# Minibinder mutations against a Roseimicrobium SCP2 domain protein

The target was the SCP2 sterol-binding domain-containing protein from Roseimicrobium.

Target sequence: MSIFDNAISAGVKMAVNQMLADIGSISQLHLDIKAKTVTATVELVGEVSPIDFQVGKYELGKKDDGVYITLKEITCSREWLQKAVQKFEPEPTIKLPDKLASAVSFAGMVQ

Starting binder: SRLLVNKLIEVSTYIIKNAKNPEVVKLAMVIKVVLEFAQDEGLEISDSDLKEIVEDLAEKVKDEPKEIRKKVKELKKLA

The predicted pose of the binder on its target:
């Protein structure tokens, strides 16, 4: 466990909650910088039970316009959603907001 | 809370300039960047997350000079 995990996880949770907007919210998120894993608990509008996600490995990539994260080995606690992810976007690549990208990249470099 | 975030940024800035342990400096840098991101976007970090951040910082500064430990102890009272 990296000393940065809690601070960065807080920032990531905040950013993802903004992206979810009125669709849902994240009640828990943990990013393990050394293992390059993510776990999260998501509450979607219209769903009775929370959905647990796991990212088995993430990768950072720098491009001319910023830093991107690719999420690999995604699993979740709902079979229909697990199948949808694997069918449509098994390894999504997302641009990180610049300041969050800086924190994640720095922590990965110096851990 | 906005007060705690502002104070934590101030203390993290002080730690960056004054801490002896480079690991403490690195932690303070990350905390400052994340909190400034939250302020710039007008977003809030939960009180429970802020408390965890302050507790990690307090643990990491145990061997730092008295002034740093005092500032972090003051943060814990706000959290």
């Amino acid at each position: 466990m990296s000393i940065f995990d809690n601070a960065i996880s807080a920032g990531v949770k905040m950013a993802v909650n903004q992206m979810l907007a009125d669709i849902g919210s994240i009640s828990q998120l943990h990013l393990d910088i050394k293992a390059k894993t993510v776990t999260a608990t998501v509450e979607l509008v219209g769903e009775v039970s929370p959905i647990d996600f796991q990212v088995g490995k993430y990768e950072l990539g720098k491009k001319d316009d910023g830093v991107y994260i690719t999420l690999k080995e995604i699993t979740c606690s709902r079979e229909w959603l697990q199948k949808a992810v694997q069918k449509f976007e098994p390894e999504p690549t997302i641009k990180l907001p610049d300041k969050l990208a800086s924190a994640v990249s720095f922590a990965g470099m110096v851990q | 809370s906005r007060l705690l975030v502002n104070k934590l940024i101030e203390v993290s800035t002080y730690i960056i300039k004054n801490a002896k342990n480079p690991e403490v400096v690195k932690l303070a840098m990350v905390i400052k960047v994340v909190l400034e991101f939250a302020q710039d976007e007008g977003l809030e970090i939960s009180d429970s997350d802020l408390k965890e951040i302050v507790e990690d910082l307090a643990e990491k500064v145990k061997d730092e000079p008295k002034e740093i430990r005092k500032k972090v102890k003051e943060l814990k009272k706000l959290a």

All structures and effects described here are computed predictions, unverified by experiment.

## p.Ala38Asp and p.Glu52Asn

With p.Ala38Asp and p.Glu52Asn in place, the binder was predicted to bind far worse than the starting design. Ala38, on binder helix 2, had rested against target Met14, while Glu52, on helix 3, only grazed target Asn6. The variant could not be placed reliably. A carboxylate beside nonpolar methionine may have been costly, but neither mutation was tried alone.

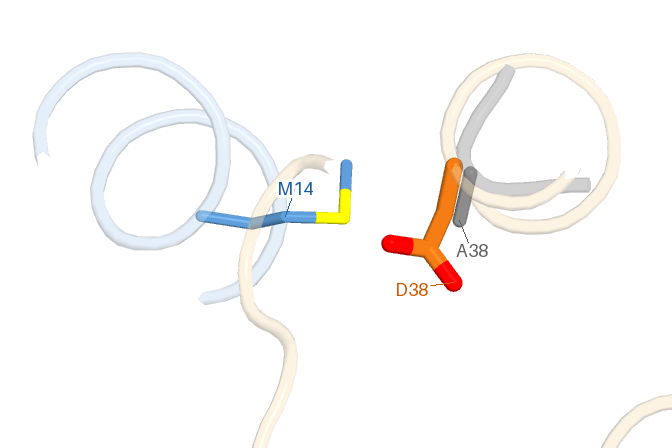
p.Ala38Asp overlaid on the earlier pose beside Met14, with the old side chain gray, the new one orange and the target blue. Throughout, dashed lines are the polar contacts of just the one model drawn; the text counts only contacts that most of the models share.

## p.Val30Leu

Swapping in p.Val30Leu left a much weaker predicted binder. Val30, on helix 2, had nestled among target Phe4, Ile8 and Phe106, and with leucine no dependable binding mode emerged. Both side chains are hydrophobic, so the likely problem was fitting a longer one into a snug site.

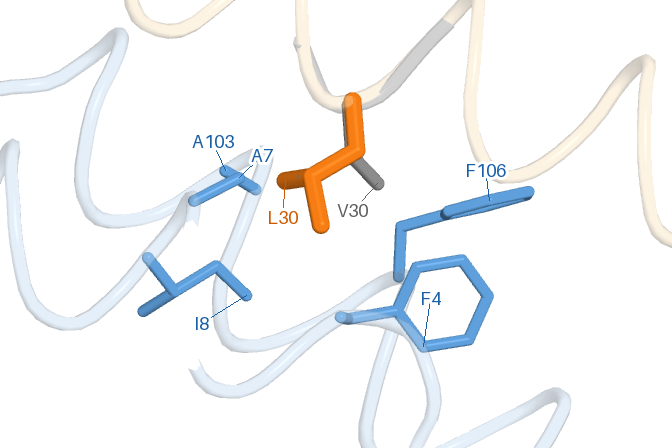
p.Val30Leu overlaid on the earlier pose, with target Phe4, Ile8 and Phe106.

## p.Ile45Trp

Of the running best and the p.Ile45Trp variant, the running best was by far the better predicted binder. Ile45, in the loop between helices 2 and 3, had brushed target Ala10 and Met14. Tryptophan left the complex uncertain, suggesting that this light contact did not mean there was room for an indole ring.

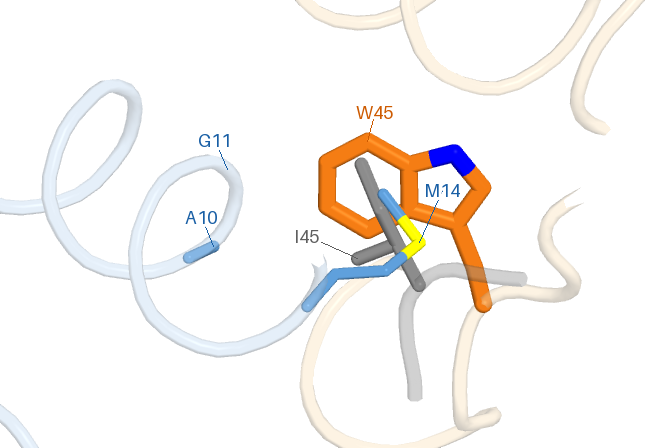
p.Ile45Trp with target Ala10, Gly11 and Met14.

## p.Lys26Phe, p.Leu27Ala and p.Ala38Gly

When p.Lys26Phe, p.Leu27Ala and p.Ala38Gly were made on helix 2, predicted binding improved, and the variant became the running best. Phe26 kept the lysine's nonpolar partners, target Phe4, Phe106 and Val110, and Ala27 still met target Ile3. Gly38 scarcely reached target Met14, which binder Phe37 also released.

Binder Ile31 now contacted target Ile3, and binder Val34 met target Ala7 and Ile8. Smaller side chains may have let the helix settle closer, though no single mutation could be credited.

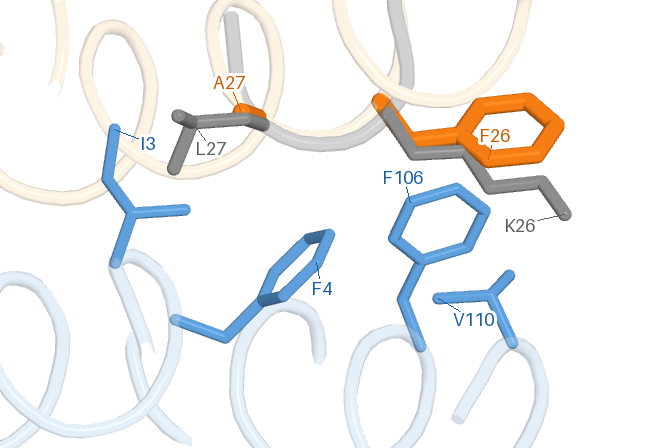
p.Lys26Phe and p.Leu27Ala with target Ile3, Phe4, Phe106 and Val110.

## p.Phe26Ile, p.Val34Trp and p.Glu41Leu

With p.Phe26Ile, p.Val34Trp and p.Glu41Leu in place, predicted binding fell sharply, and no credible complex formed. Phe26 had covered the patch around target Phe4, Val34 had lain against target Ala7 and Ile8, and Glu41 had skimmed target Gln18. Crowding by tryptophan was a plausible cause, but was not isolated.

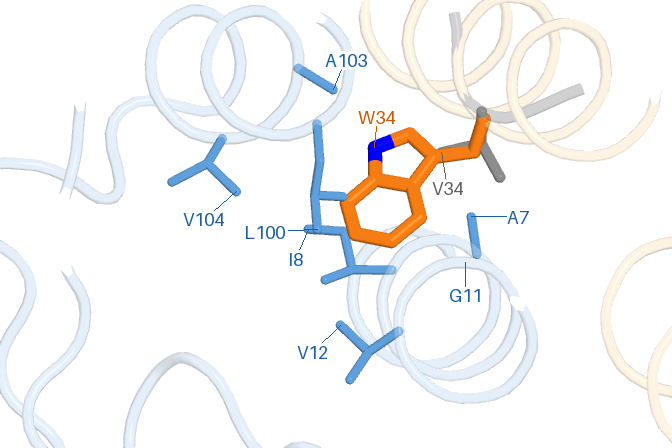
p.Val34Trp with target Ala7, Ile8, Gly11, Leu100 and Ala103.

## p.Val33Glu

Swapping in p.Val33Glu gave a stronger predicted binder, which was carried forward. On helix 2, valine had merely leaned on target Lys99. Glutamate formed a salt bridge with it and also lay along target Ser102, Ala103 and Phe106, so both charge and reach probably helped. Binder Asp40 gave up its own bridge to that lysine and Val34 loosened, while binder Glu23, Phe26 and Ala27 gained target Val110, Met109 and Phe4, respectively.

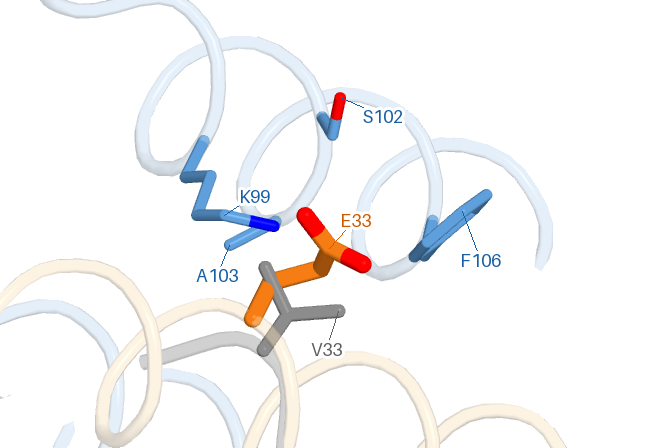
p.Val33Glu with target Lys99, Ser102, Ala103 and Phe106.

## p.Phe26Met and p.Glu41Arg

Between the running best and the variant with p.Phe26Met and p.Glu41Arg, neither was clearly the better predicted binder, so the running best stayed. Met26 covered the same target residues as phenylalanine: Phe4, Phe106, Met109 and Val110. Arg41 preserved the hydrogen bond to target Gln18 and also reached target Pro97. Apparently, neither an aromatic ring at 26 nor a negative charge at 41 was essential.

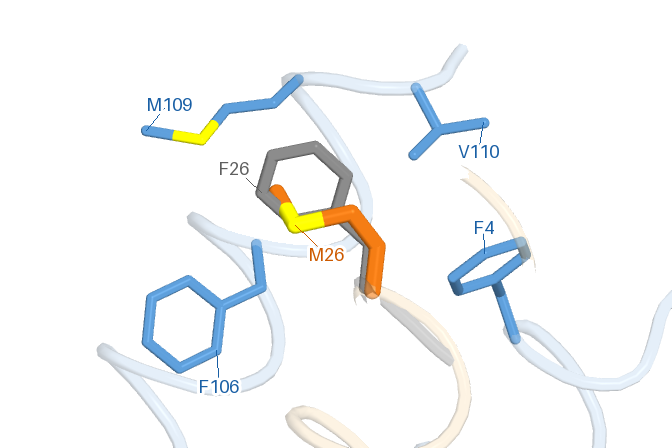
p.Phe26Met with target Phe4, Phe106, Met109 and Val110.

## p.Asp56Glu and p.Leu57Glu

When p.Asp56Glu and p.Leu57Glu were made on helix 3, the binder was expected to bind far worse. Both original residues had contacted target Ile3, and Asp56 had hydrogen-bonded to target Asn6. Glu56 only grazed Asn6, and Glu57 had no lasting target contact. The pair probably failed through both a misplaced carboxylate and lost hydrophobic cover.

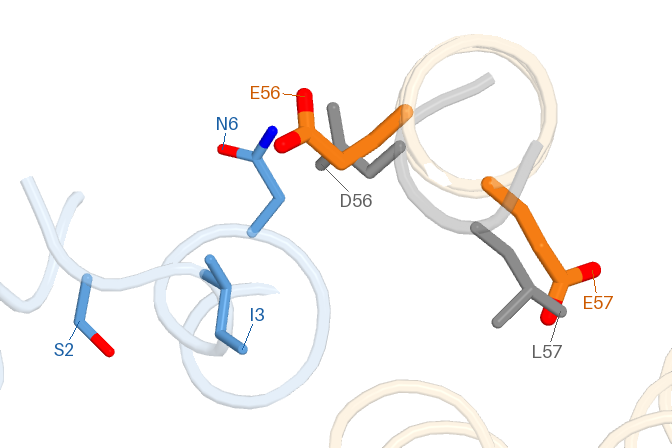
p.Asp56Glu and p.Leu57Glu with target Ser2, Ile3 and Asn6.

## p.Gly38Ile, p.Leu43Ala and p.Glu52His

With p.Gly38Ile, p.Leu43Ala and p.Glu52His in place, modelled binding was much poorer. Ile38 pressed on target Met14 where glycine had hardly reached. The shortened loop residue Ala43 kept Met14 but lost target Gln18, and His52 retained target Asn6. Binder residues 23, 26 and 27 lost target Val110, Met109 and Phe4, perhaps because bulk at 38 tilted helix 2.

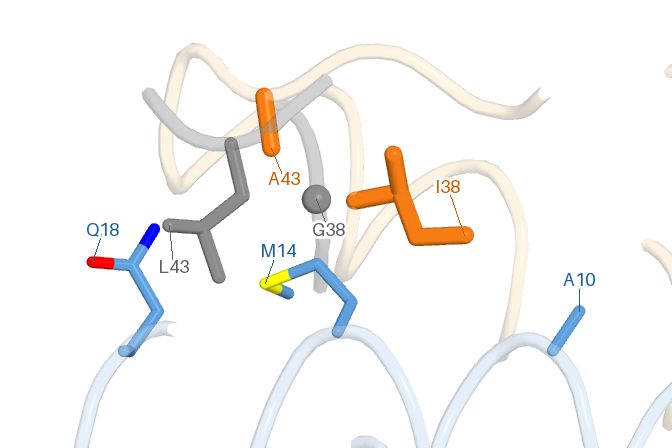
p.Leu43Ala and p.Gly38Ile with target Ala10, Met14 and Gln18.

## p.Ile31Val and p.Glu33Arg

Swapping in p.Ile31Val and p.Glu33Arg left a weaker predicted binder. Val31 still touched target Ile3. Arg33 hydrogen-bonded to target Ser102 but forfeited the salt bridge to target Lys99. Binder Glu36 and Phe37 also lost their hold on that lysine, although Asp40 regained its bridge. Repulsion between like charges was the likeliest explanation.

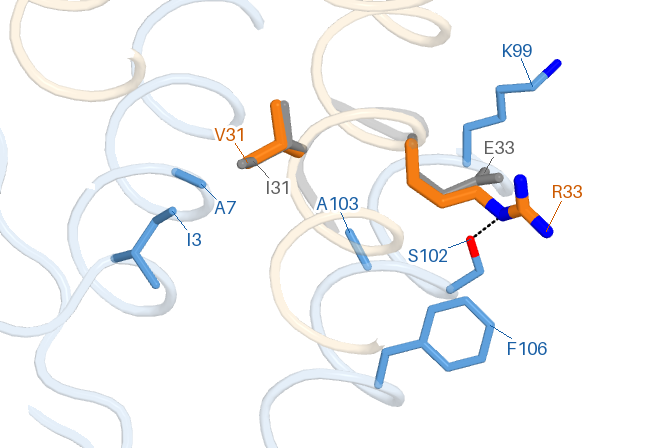
p.Glu33Arg and p.Ile31Val with target Ile3, Lys99, Ser102 and Phe106.

## p.Glu36Asp

Of the running best and the p.Glu36Asp variant, neither had a clear predicted advantage, and the mutation was not kept. The shorter acid on helix 2 still touched target Lys99 but no longer formed a salt bridge, and neither did binder Glu33. Binder Asp40 took over, suggesting that neighbouring acids could stand in for one another.

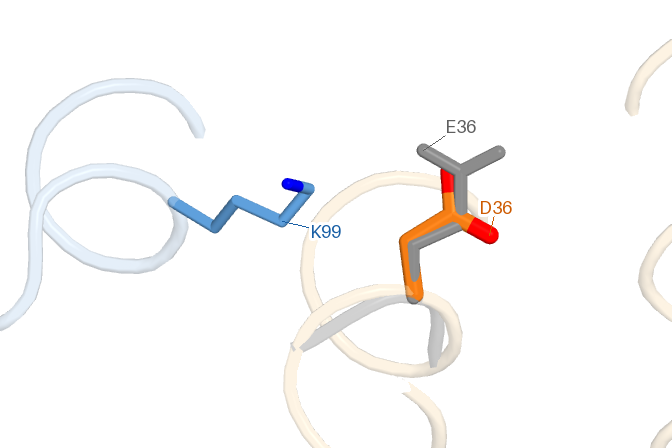
p.Glu36Asp with target Lys99.

## p.Ala27Gly and p.Ile31Leu

When p.Ala27Gly and p.Ile31Leu were made, predicted binding dropped steeply. Ala27 had sat against target Ile3 and Phe4, and Ile31 against Ile3, but their replacements made only glancing contacts. Binder Val30 also lost target Ala103. Removing a methyl group and moving a branch point probably loosened the fit, and glycine may have destabilized helix 2.

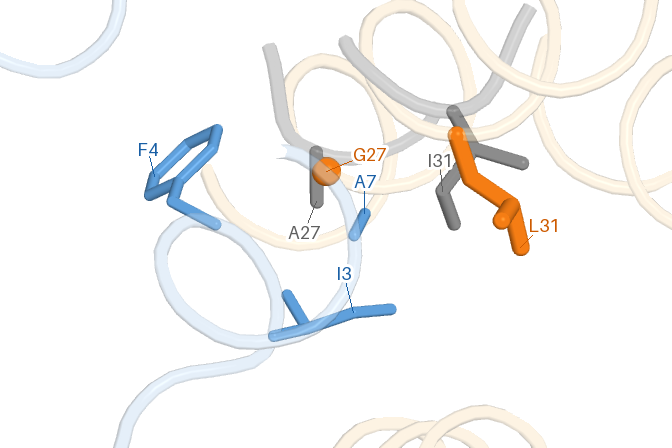
p.Ala27Gly and p.Ile31Leu with target Ile3, Phe4 and Ala7.

## p.Ala27Met, p.Val30Met and p.Leu57Met

With p.Ala27Met, p.Val30Met and p.Leu57Met in place, the binder was predicted to bind far worse and had no trustworthy placement. Ala27 and Leu57 had both met target Ile3, while Val30 had been enclosed by target Phe4, Ile8, Ala103, Phe106 and Ala107. The earlier leucine result made overfilling at 30 the leading suspect.

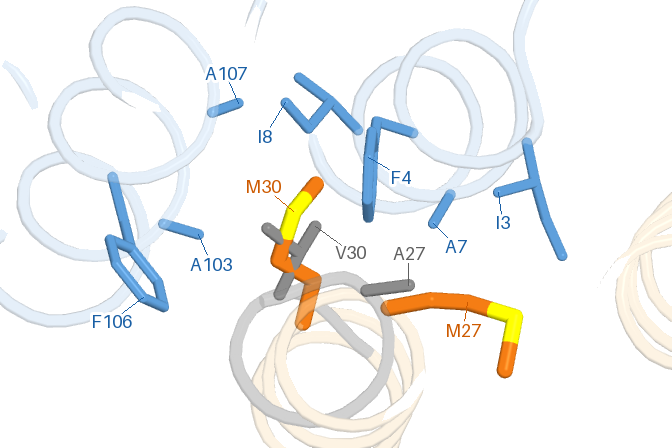
p.Val30Met and p.Ala27Met with target Ile3, Phe4, Ile8 and Phe106.

## p.Glu23Arg, p.Asp49Tyr and p.Glu52Lys

Swapping in p.Glu23Arg, p.Asp49Tyr and p.Glu52Lys produced a much weaker predicted binder with no settled position. Glu23 had contacted target Phe4 and Val110, and Glu52 target Asn6. Asp49, on helix 3, had rested on target Ala10 and paired with target Lys13. Tyrosine could not supply that salt bridge, though the other charge changes may also have mattered.

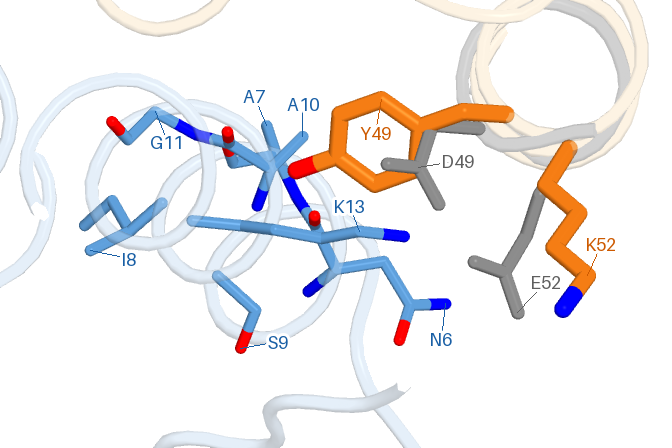
p.Asp49Tyr and p.Glu52Lys overlaid on the earlier pose, with target Asn6, Ala10 and Lys13.

## p.Glu23Pro and p.Gly38Ala

Between the running best and the variant with p.Glu23Pro and p.Gly38Ala, the predictions strongly favored the running best. Pro23 lost target Val110 and only brushed target Phe4. Ala38 gained contact with target Met14, but binder Phe37 lost it, and binder Glu41 lost its hydrogen bond to target Gln18. Even a methyl group at 38 may have displaced its neighbours, although proline could have been responsible.

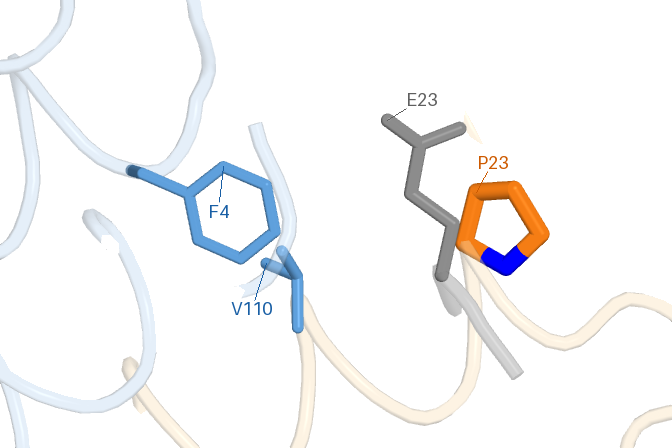
p.Glu23Pro with target Phe4 and Val110.

## p.Phe37Tyr and p.Lys60Glu

When p.Phe37Tyr and p.Lys60Glu were made, the binder was expected to bind worse. Tyr37 kept target Met14, Ala15, Pro97 and Lys99 but lost Leu100. Glu60, on helix 3, touched target Ile3 as lysine had. The added hydroxyl may have suited the largely nonpolar pocket poorly, but its effect was not separated from the charge reversal.

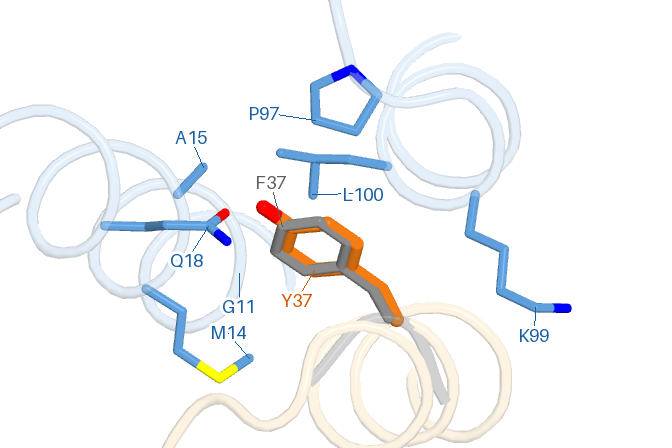
p.Phe37Tyr with target Met14, Ala15, Pro97, Lys99 and Leu100.

## p.Met29Phe, p.Glu41Leu and p.Ile53Tyr

With p.Met29Phe, p.Glu41Leu and p.Ile53Tyr in place, predicted binding was far weaker and the complex unresolved. Met29 had lain against target Phe106, Glu41 had hydrogen-bonded to target Gln18, and Ile53 had covered target Ala7. Leucine could not make that bond, and either new ring may have crowded the interface.

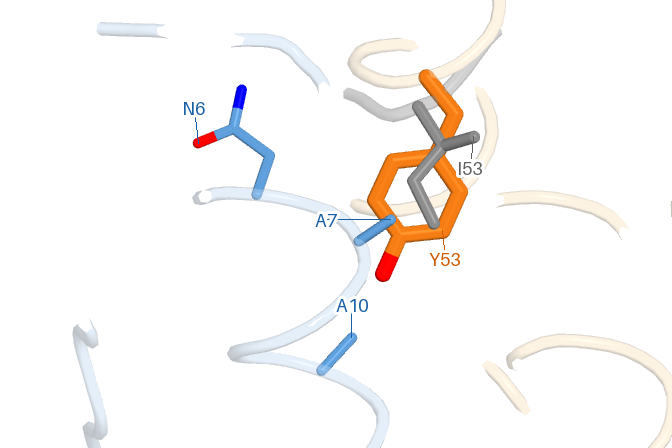
p.Ile53Tyr with target Asn6, Ala7 and Ala10.

## p.Val34Leu

Swapping in p.Val34Leu left a far weaker predicted binder that could not be positioned with confidence. Val34 had lightly touched target Ala7, Ile8, Ala10, Gly11, Met14, Leu100 and Ala103. Together with the tryptophan trial, this suggested an enclosed space with little room beyond valine.

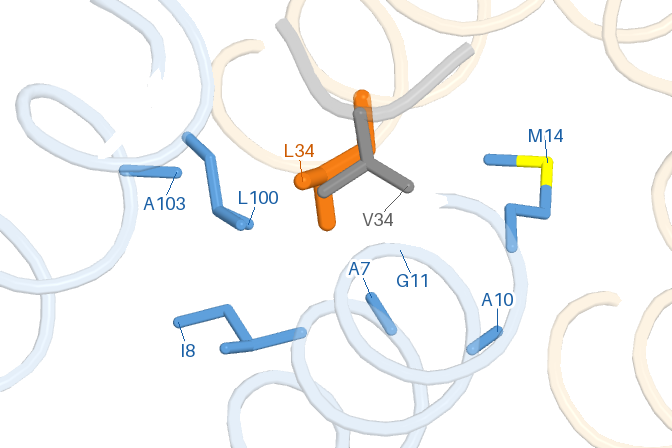
p.Val34Leu with target Ala7, Ile8, Gly11, Met14, Leu100 and Ala103.

## p.Phe26Arg and p.Ala27Leu

Of the running best and the variant with p.Phe26Arg and p.Ala27Leu, the variant was the better predicted binder and was kept. Arg26 stayed against target Phe4 and traded its other nonpolar contacts for hydrogen bonds to the backbone of target Phe106 and Ala107. These lie at a helix end, where exposed carbonyls suit a positive donor.

Leu27, the starting residue restored, covered target Ile3 and Phe4. Binder Val34 gained target Gly11, while binder Ile31 and Asp56 released target Ile3 and Glu23 released target Val110. Either mutation could have driven the gain.

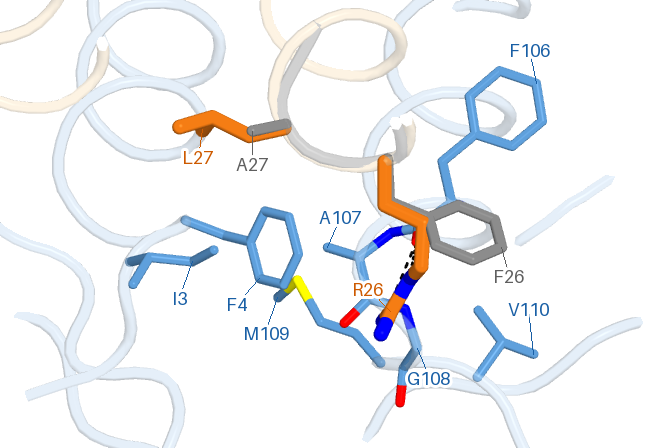
p.Phe26Arg and p.Ala27Leu with target Ile3, Phe4, Phe106 and Ala107.

## What the target wants from a binder

That last variant was the best overall, with a confidently modelled interface and far better predicted binding than the start. Its net mutations were p.Lys26Arg, p.Val33Glu and p.Ala38Gly.

Final binder: SRLLVNKLIEVSTYIIKNAKNPEVVRLAMVIKEVLEFGQDEGLEISDSDLKEIVEDLAEKVKDEPKEIRKKVKELKKLA

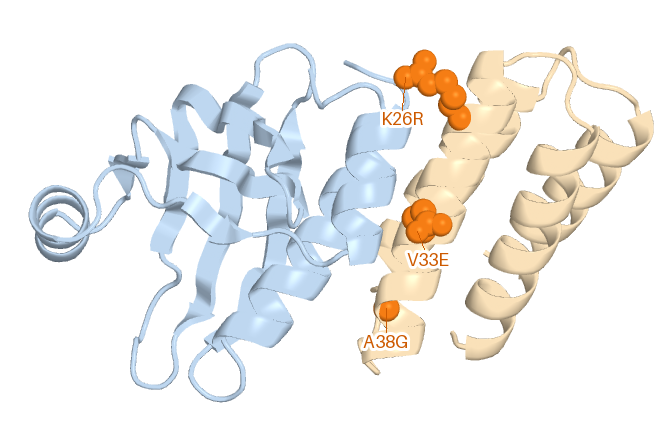
The final complex, target pale blue and binder pale orange, with side chains that differ from the start as orange spheres.

The predictions favored a closely seated helix 2, with valine at binder positions 30 and 34, phenylalanine at 37 and glycine at 38. They favored arginine at 26, reaching the target backbone, together with leucine at 27 over target Ile3 and Phe4. Binder Leu43, Ile45 and Ile53 supplied further nonpolar cover.

Around that core, they favored Glu33 and a nearby acid facing target Lys99, Asp49 facing target Lys13, Asp56 facing target Asn6, and a hydrogen-bonding residue at 41 facing target Gln18.

The clearest things to avoid were larger side chains at 30 and 34 and tryptophan at 45, each tested alone. Combined mutations also argued, less firmly, against bulk at 38, positive charge at 33 and glutamate at 56 and 57.